The starting design is a nanobody directed at a cytochrome c from an unclassified Oceanobacter, and modelling finds no settled way for it to sit on this target. All structures and binding outcomes here are computed estimates, and none has been measured. Residues are numbered sequentially along each chain, not by an antibody scheme.

Target sequence: MKHLIVLFLLAASAATYAEHPAVEQRQQLFEEIEEQTDYLEQSVDDEHWSEVETTALKLDQQVQRLLTLFPPESSGEGRSRKAVWRHWDAFERDMMSWQMAYRDIAAAAVAEVSNEDALDQITSACRSCHRKYRSLW

Starting nanobody: QVQLVESGGGLVQAGGTLKLSCAASGSISSFNLMAWYRQAPGKQRELVASIFSGGRAIYADSVKGRFTISKDNAENTLYLRMNSLKPEDTAVYYCKAVRRNSDRLEAYWGQGTQVTVSS

Predicted starting complex, target first:
């Protein structure tokens, strides 16, 4: 009796799956926004009004760009909770409120004054966003 | 383009009261900040008071407790009520408005109104 050995060649797939490119981009942009926000607060304390204006307007643009970095196919990838996509309208409103605080700080700098309410709003927005939408790791 | 026109200046004795108006040619609800500045002869222009879109006001120390900034969005007008006027309040008073236009801030100035406080 001849034994027929059928050798199935298994393609060894060490399949590497890639995260959506937006995941790395939003993580990097969050880090830049945090660094620039620290610089903004320092510039207000130092009364460097032209730096306050410039930095706050840059931060407004960075938050606007950040909103484009949550495509549905990246849902739950990286450090972002799926709640971002489940409650997209609330997330978008929170981000727009964050932008308005930066714009109010920039306008105050044109008048060479501090807007303490808007400064409190950016601190509160960062804390609230981490609690609601960022996974712990 | 927004135009700002100040009015209500004039001559008043020390201790007197004046109310300045700044009429805008368009909606003032779009401004992030409106403010009054003043410039005395031979001096730099200085901030007197500012009001944010939400209604919070900030005052220079020299006018705090005597001056009140306010706005009326329906009439598109900014106000400065000046009480207990002093000779050192004598200046040309200017209205300023600041708003976001796309990704930049735009500032608008009025031409000024003279306030003279006699001793």
């Amino acid at each position: 009796m001849k034994h027929l050995i059928v050798l199935f060649l298994l393609a060894a797939s060490a399949a590497t799956y890639a995260e959506h490119p937006a995941v790395e981009q939003r993580q990097q942009l969050f880090e830049e926004i945090e660094e620039q926000t620290d610089y903004l607060e320092q510039s207000v304390d130092d009364e460097h009004w032209s730096e306050v204006e410039t930095t706050a307007l840059k931060l407004d643009q960075q938050v606007q760009r950040l909103l484009t970095l949550f495509p549905p196919e990246s849902s739950g990838e990286g450090r972002s909770r799926k709640a971002v996509w489940r409650h997209w309208d609330a997330f978008e409103r929170d981000m727009m409120s964050w932008q308005m605080a930066y714009r109010d700080i920039a306008a105050a700098a044109v008048a060479e004054v501090s807007n303490e309410d808007a400064l409190d709003q950016i601190t509160s927005a960062c804390r609230s966003c981490h609690r609601k939408y960022r996974s712990l790791w | 383009q927004v135009q700002l026109v100040e009015s209500g200046g004039g001559l008043v004795q020390a201790g007197g009261t004046l109310k300045l108006s700044c009429a805008a040619s368009g909606s003032i609800s779009s401004f992030n900040l409106m403010a009054w500045y003043r410039q005395a002869p031979g001096k730099q222009r200085e901030l007197v008071a500012s009001i944010f879109s939400g209604g919070r006001a900030i005052y220079a120390d020299s006018v705090k407790g005597r001056f009140t900034i306010s706005k009326d969005n329906a009439e598109n007008t900014l106000y400065l009520r000046m009480n207990s006027l002093k000779p050192e309040d004598t200046a040309v008073y200017y209205c300023k408005a600041v708003r976001r236009n796309s990704d930049r801030l735009e500032a608008y100035w009025g031409q000024g109104t003279q306030v003279t406080v006699s001793s």

Each trial makes one or two swaps in the parent sequence, the best design so far, and is compared with it.

Could p.Asn32Met, in CDR1, boost the nanobody's predicted affinity?

Result: No, it likely reduces binding. Neither version docks convincingly, so contacts cannot explain the drop. Asn32 stays.

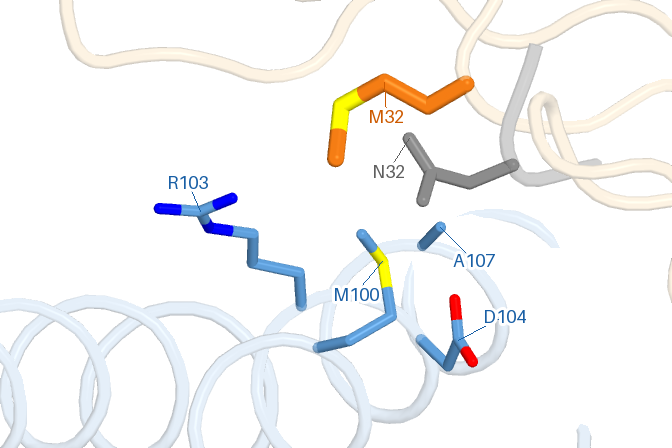
Position 32 with p.Asn32Met, the old side chain gray, the new one orange and target Met100, Arg103, Asp104 and Ala107 blue. Throughout, dashed lines are the polar contacts of just the one model drawn; some don't hold up in repeat predictions, and the text doesn't count them.

Is the nanobody predicted to bind worse than the parent sequence after p.Leu105Val, in CDR3?

Result: No, it is predicted to bind far better, and the swap is carried forward. A previously unplaced binder now settles on the target, with Val105 grazing target Glu53. That touch hardly accounts for the gain. Valine branches close to the backbone and may help shape the loop.

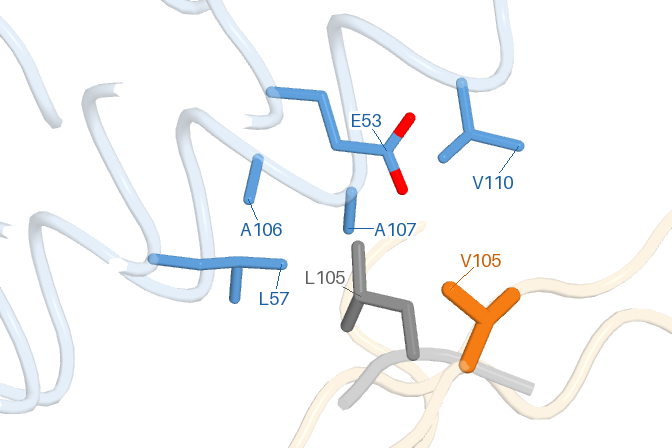
The p.Leu105Val swap with target Glu53, Leu57, Ala106, Ala107 and Val110.

Does the p.Ser50Gly variant, in CDR2, gain or lose modelled affinity?

Result: It loses modelled affinity, so Ser50 stays. The serine brushes target Val113, whereas glycine makes no lasting contact and binder Ile58 rests on Val113 instead. Removing the side chain may also loosen the base of the loop.

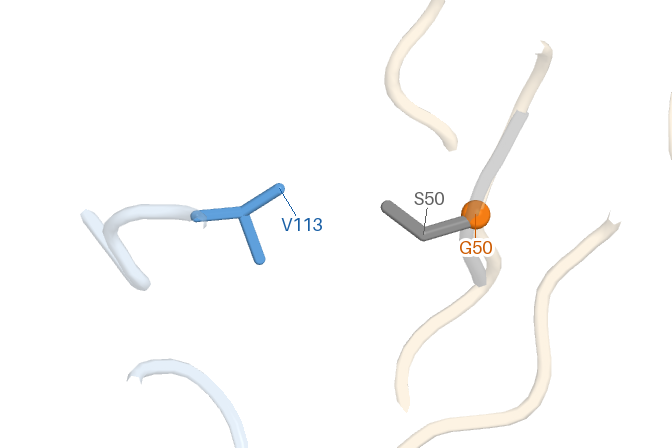
The p.Ser50Gly swap with target Val113.

What's p.Arg100Val, in CDR3, likely to do to binding?

Result: Likely enhance it greatly, and this variant becomes the parent sequence. Arginine lies against target Leu57, Arg103 and Ala106, while valine sits on Arg103, Ala106 and Ala107. The swap removes a positive charge beside the target's arginine, and a compact nonpolar group probably fits better against this alanine-rich helix.

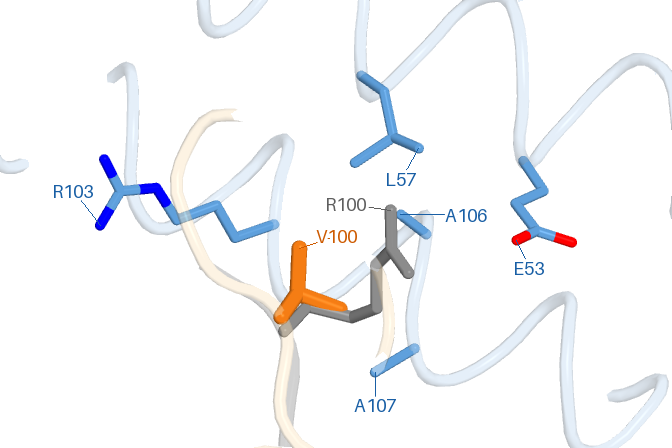
The p.Arg100Val swap with target Glu53, Leu57, Arg103, Ala106 and Ala107.

Does the p.Ser102Gln variant, in CDR3, retain, exceed or fall short of the parent sequence's predicted binding?

Result: It retains it, and the parent sequence stands. Serine's backbone hydrogen bond to target Gln61 gives way to light touches on target Asp60 and Arg103, suggesting that the bond is dispensable.

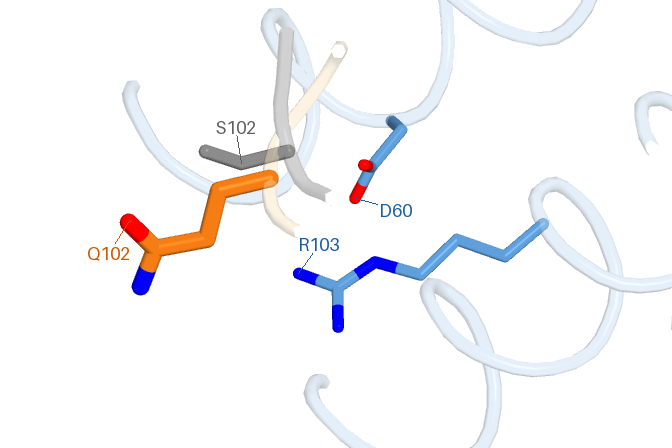
The p.Ser102Gln swap with target Asp60 and Arg103.

Could p.Ile58Ser in CDR2, together with p.Val100Glu, boost predicted affinity?

Result: No, the pair likely reduces binding sharply, and neither is kept. Position 58 loses its faint contact with target Ser114. Glu100 forms a salt bridge with target Arg103, but leaves Ala106 and Ala107 and comes near the like charge of Asp60. Binder Val105 picks up target Ala106. This trial alone cannot divide the blame.

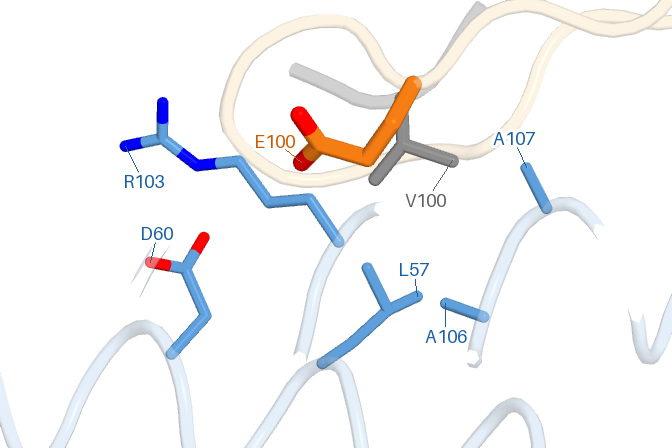
The p.Val100Glu swap with target Leu57, Asp60, Arg103, Ala106 and Ala107.

Is modelled binding worse than the parent sequence's after p.Val100Leu?

Result: Yes, modelled binding is far worse, so Val100 stays. Leucine keeps target Arg103, adding a backbone hydrogen bond to it, and trades the two alanines for Leu57. Being nonpolar is apparently not enough here, and valine's shorter shape probably matters.

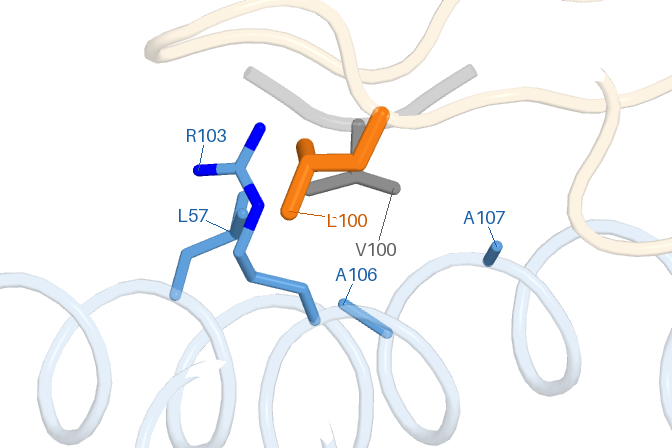
The p.Val100Leu swap with target Leu57, Arg103, Ala106 and Ala107.

Does the p.Val98Trp variant, in CDR3, gain or lose predicted affinity?

Result: It loses a great deal of predicted affinity and is dropped. Val98 nestles against target Ala107 and Val110, but with tryptophan no reliable docking emerges. The large ring probably cannot fit where the binder lies so close to the helix.

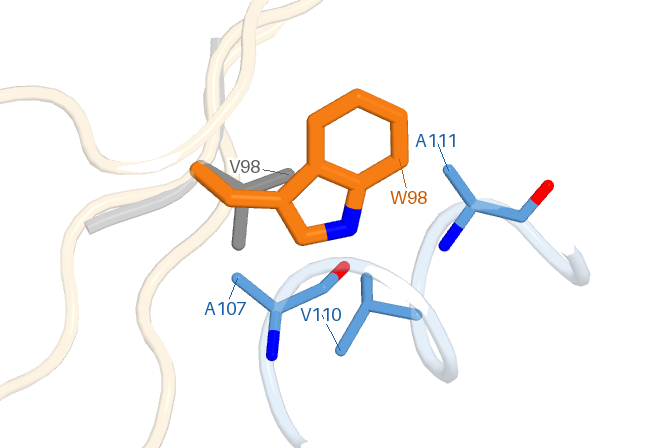
The p.Val98Trp variant laid onto the earlier design's pose, with target Ala107, Val110 and Ala111.

What are p.Ser102Tyr and p.Val105Ile together likely to do to binding?

Result: Likely next to nothing, and neither is kept. Tyr102 exchanges the backbone bond to target Gln61 for glancing contacts with Leu57, Asp60, Gln61 and Arg103. Ile105 covers target Glu53, Leu57 and Val110, just as Val105 does in the parent sequence. Isoleucine shares valine's branching near the backbone, which may be why it serves where leucine does poorly.

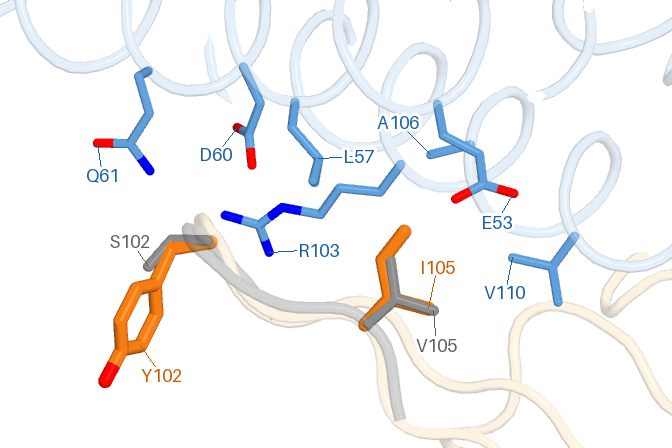
The p.Val105Ile and p.Ser102Tyr swaps with target Glu53, Leu57, Asp60, Gln61, Arg103, Ala106 and Val110.

Does p.Ser102Tyr alone retain, exceed or fall short of the parent sequence's computed binding?

Result: It retains it, and Ser102 stays. The bond to target Gln61 goes, and the ring only skims Asp60, Gln64 and Arg103. Since tyrosine is neutral alone, the isoleucine in the previous trial appears roughly neutral too.

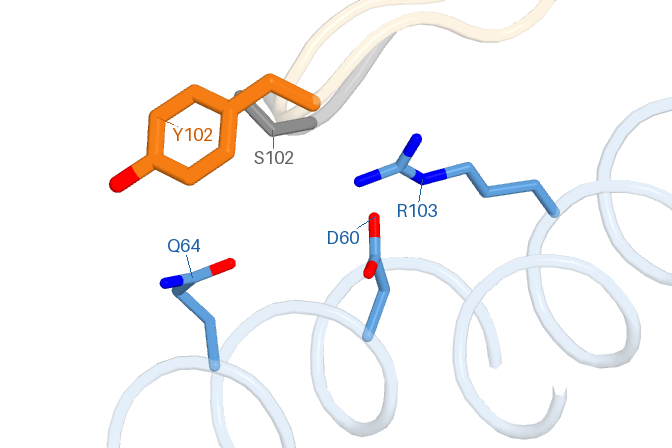
The p.Ser102Tyr swap with target Asp60, Gln64 and Arg103.

Could p.Ser102Thr boost predicted affinity?

Result: No, binding likely stays level, and the swap is not kept. Threonine replaces the backbone bond to target Gln61 with packing against that residue, and hydrogen-bonds to target Arg103. With such different side chains performing alike, position 102 seems to lie at a forgiving edge of the interface.

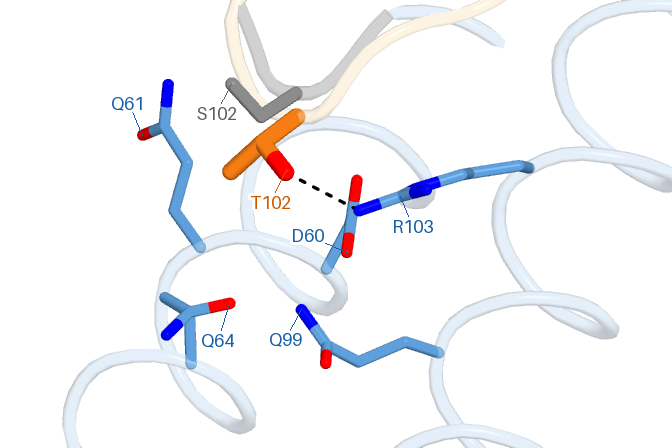
The p.Ser102Thr swap with target Asp60, Gln61, Gln64, Gln99 and Arg103.

Is the nanobody predicted to bind worse than the parent sequence after p.Val100Glu alone?

Result: Yes, far worse in the prediction, and Val100 stays. Valine's seat on target Arg103, Ala106 and Ala107 is lost along with any dependable pose. Glutamate is thus enough to explain the earlier paired loss. Arginine, leucine and glutamate all trail valine, suggesting that this spot suits a short, uncharged side chain.

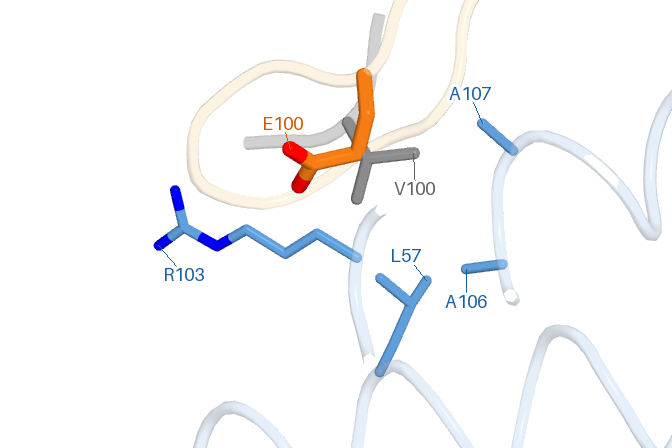
The p.Val100Glu swap with target Leu57, Arg103, Ala106 and Ala107.

Does the variant with p.Asn32Phe and, in CDR2, p.Ser53Trp gain or lose modelled affinity?

Result: It loses much of its modelled affinity, and both swaps are dropped. Asn32 hydrogen-bonds to target Asp104 and leans on Ala107. Phenylalanine spreads over target Met100, Arg103, Asp104 and Ala107 but cannot make that bond. Trp53 loses serine's light touch on target Asp104. Binder Phe52 gains target Ala108, while binder Val100 slips off target Ala106. The lost hydrogen bond may matter, as methionine at 32 also fares worse, but either swap could be responsible.

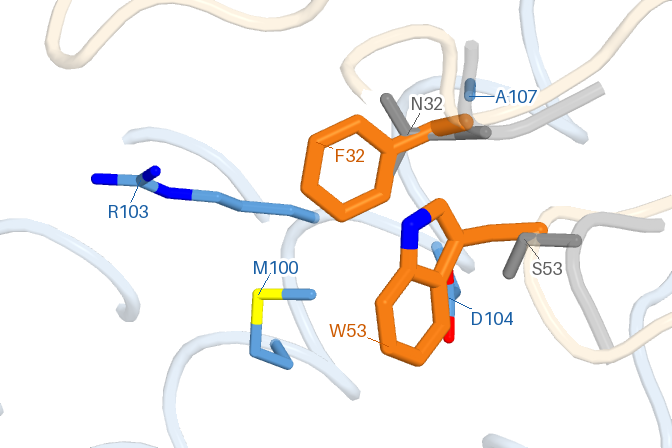
The p.Asn32Phe and p.Ser53Trp swaps with target Met100, Arg103, Asp104 and Ala107.

What's p.Ile58Thr likely to do to binding?

Result: Likely nothing, so Ile58 stays. A slight contact with target Ser114 becomes an equally slight one with Val113. The position appears to contribute little against this target loop.

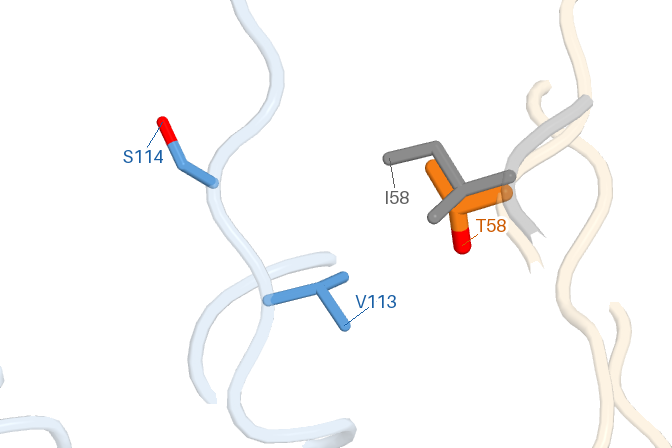
The p.Ile58Thr swap with target Val113 and Ser114.

Does the variant with p.Leu33Val in CDR1 and p.Gly54Asn in CDR2 retain, exceed or fall short of the parent sequence's predicted binding?

Result: It exceeds it, and both swaps are carried forward. Leu33 rests on target Ala111, while the shorter valine meets both Ala107 and Ala111. Gly54 has no stable partner, while asparagine hydrogen-bonds to target Asp117. Binder Leu47 now reaches target Val113, and binder Val100 shifts from the two alanines to target Leu57, so those alanine contacts are apparently not essential. A closer fit and the new bond may both help, but neither swap is tested alone.

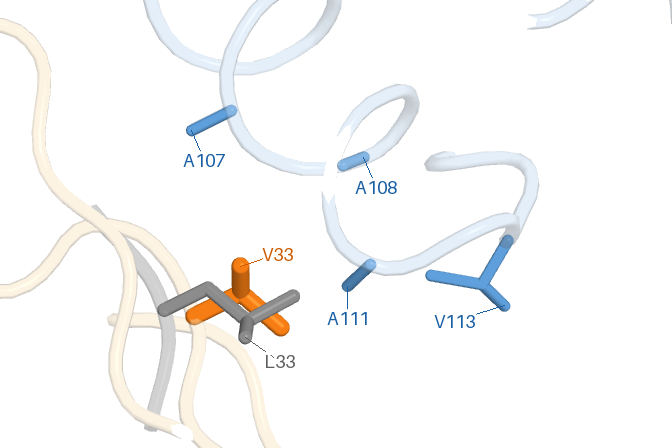
The p.Leu33Val swap with target Ala107, Ala108, Ala111 and Val113.

Could p.Arg104Trp, in CDR3, boost predicted affinity?

Result: No, binding likely stays level, and the binder keeps Arg104. Both side chains merely graze target Leu57, so the ring seems to find no useful surface to cover.

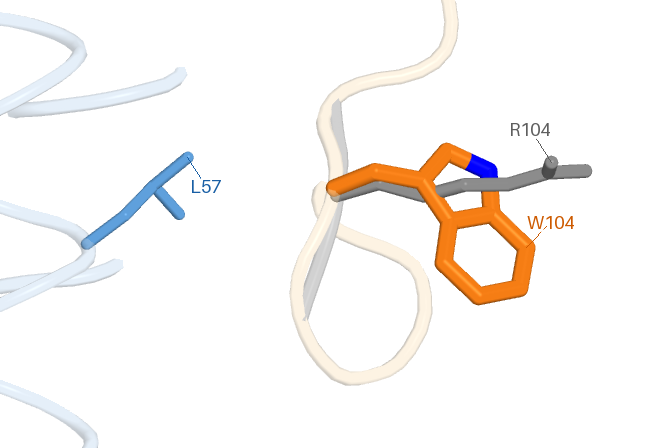
The p.Arg104Trp swap with target Leu57.

Is computed binding worse than the parent sequence's after p.Arg56Ile, in CDR2?

Result: No, computed binding is about the same, and Arg56 stays. Isoleucine still lies against target Asp117 but gives up arginine's salt bridge to it. That charge pair seems to add little, perhaps because it is exposed to water.

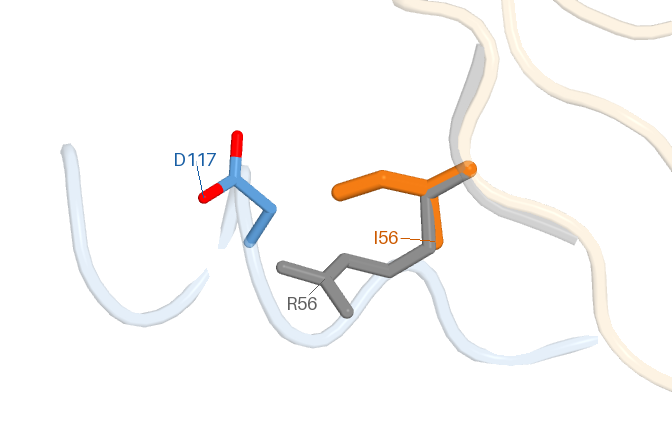
The p.Arg56Ile swap with target Asp117.

The best design overall carries p.Leu33Val, p.Gly54Asn, p.Arg100Val and p.Leu105Val. It is predicted to bind far better than the start, with a confidently modelled interface.

Final nanobody: QVQLVESGGGLVQAGGTLKLSCAASGSISSFNVMAWYRQAPGKQRELVASIFSNGRAIYADSVKGRFTISKDNAENTLYLRMNSLKPEDTAVYYCKAVRVNSDRVEAYWGQGTQVTVSS

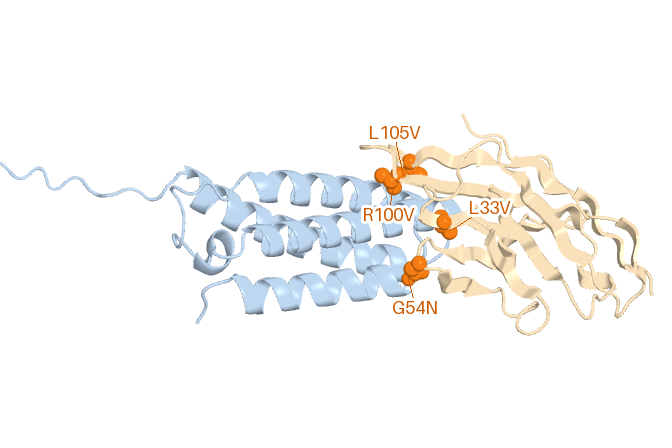
The final complex, with the target pale blue, the binder pale orange and side chains that differ from the start as orange spheres.

Against this target, the predictions favor compact, branched, nonpolar side chains lying on its helices. Binder Val98 covers target Ala107 and Val110, Val100 covers Leu57 and Arg103, Val105 covers Glu53, Leu57 and Val110, and Val33 covers Ala107 and Ala111. Isoleucine also appears acceptable at 105.

Around that core, the favored design hydrogen-bonds through binder Asn32 to target Asp104 and Asn54 to Asp117, while binder Tyr37 and Lys96 bond to the target backbone at Ala111 and Val110. Binder Leu47 and Phe52 lie on the target loop at Val113. Several of these contacts are not tested individually.

Binder positions 56, 58, 102 and 104 accept the single swaps tried without predicted benefit. The predictions disfavor tryptophan at 98, charged or longer side chains at 100, leucine at 105, glycine at 50, methionine at 32, and paired aromatics at 32 and 53.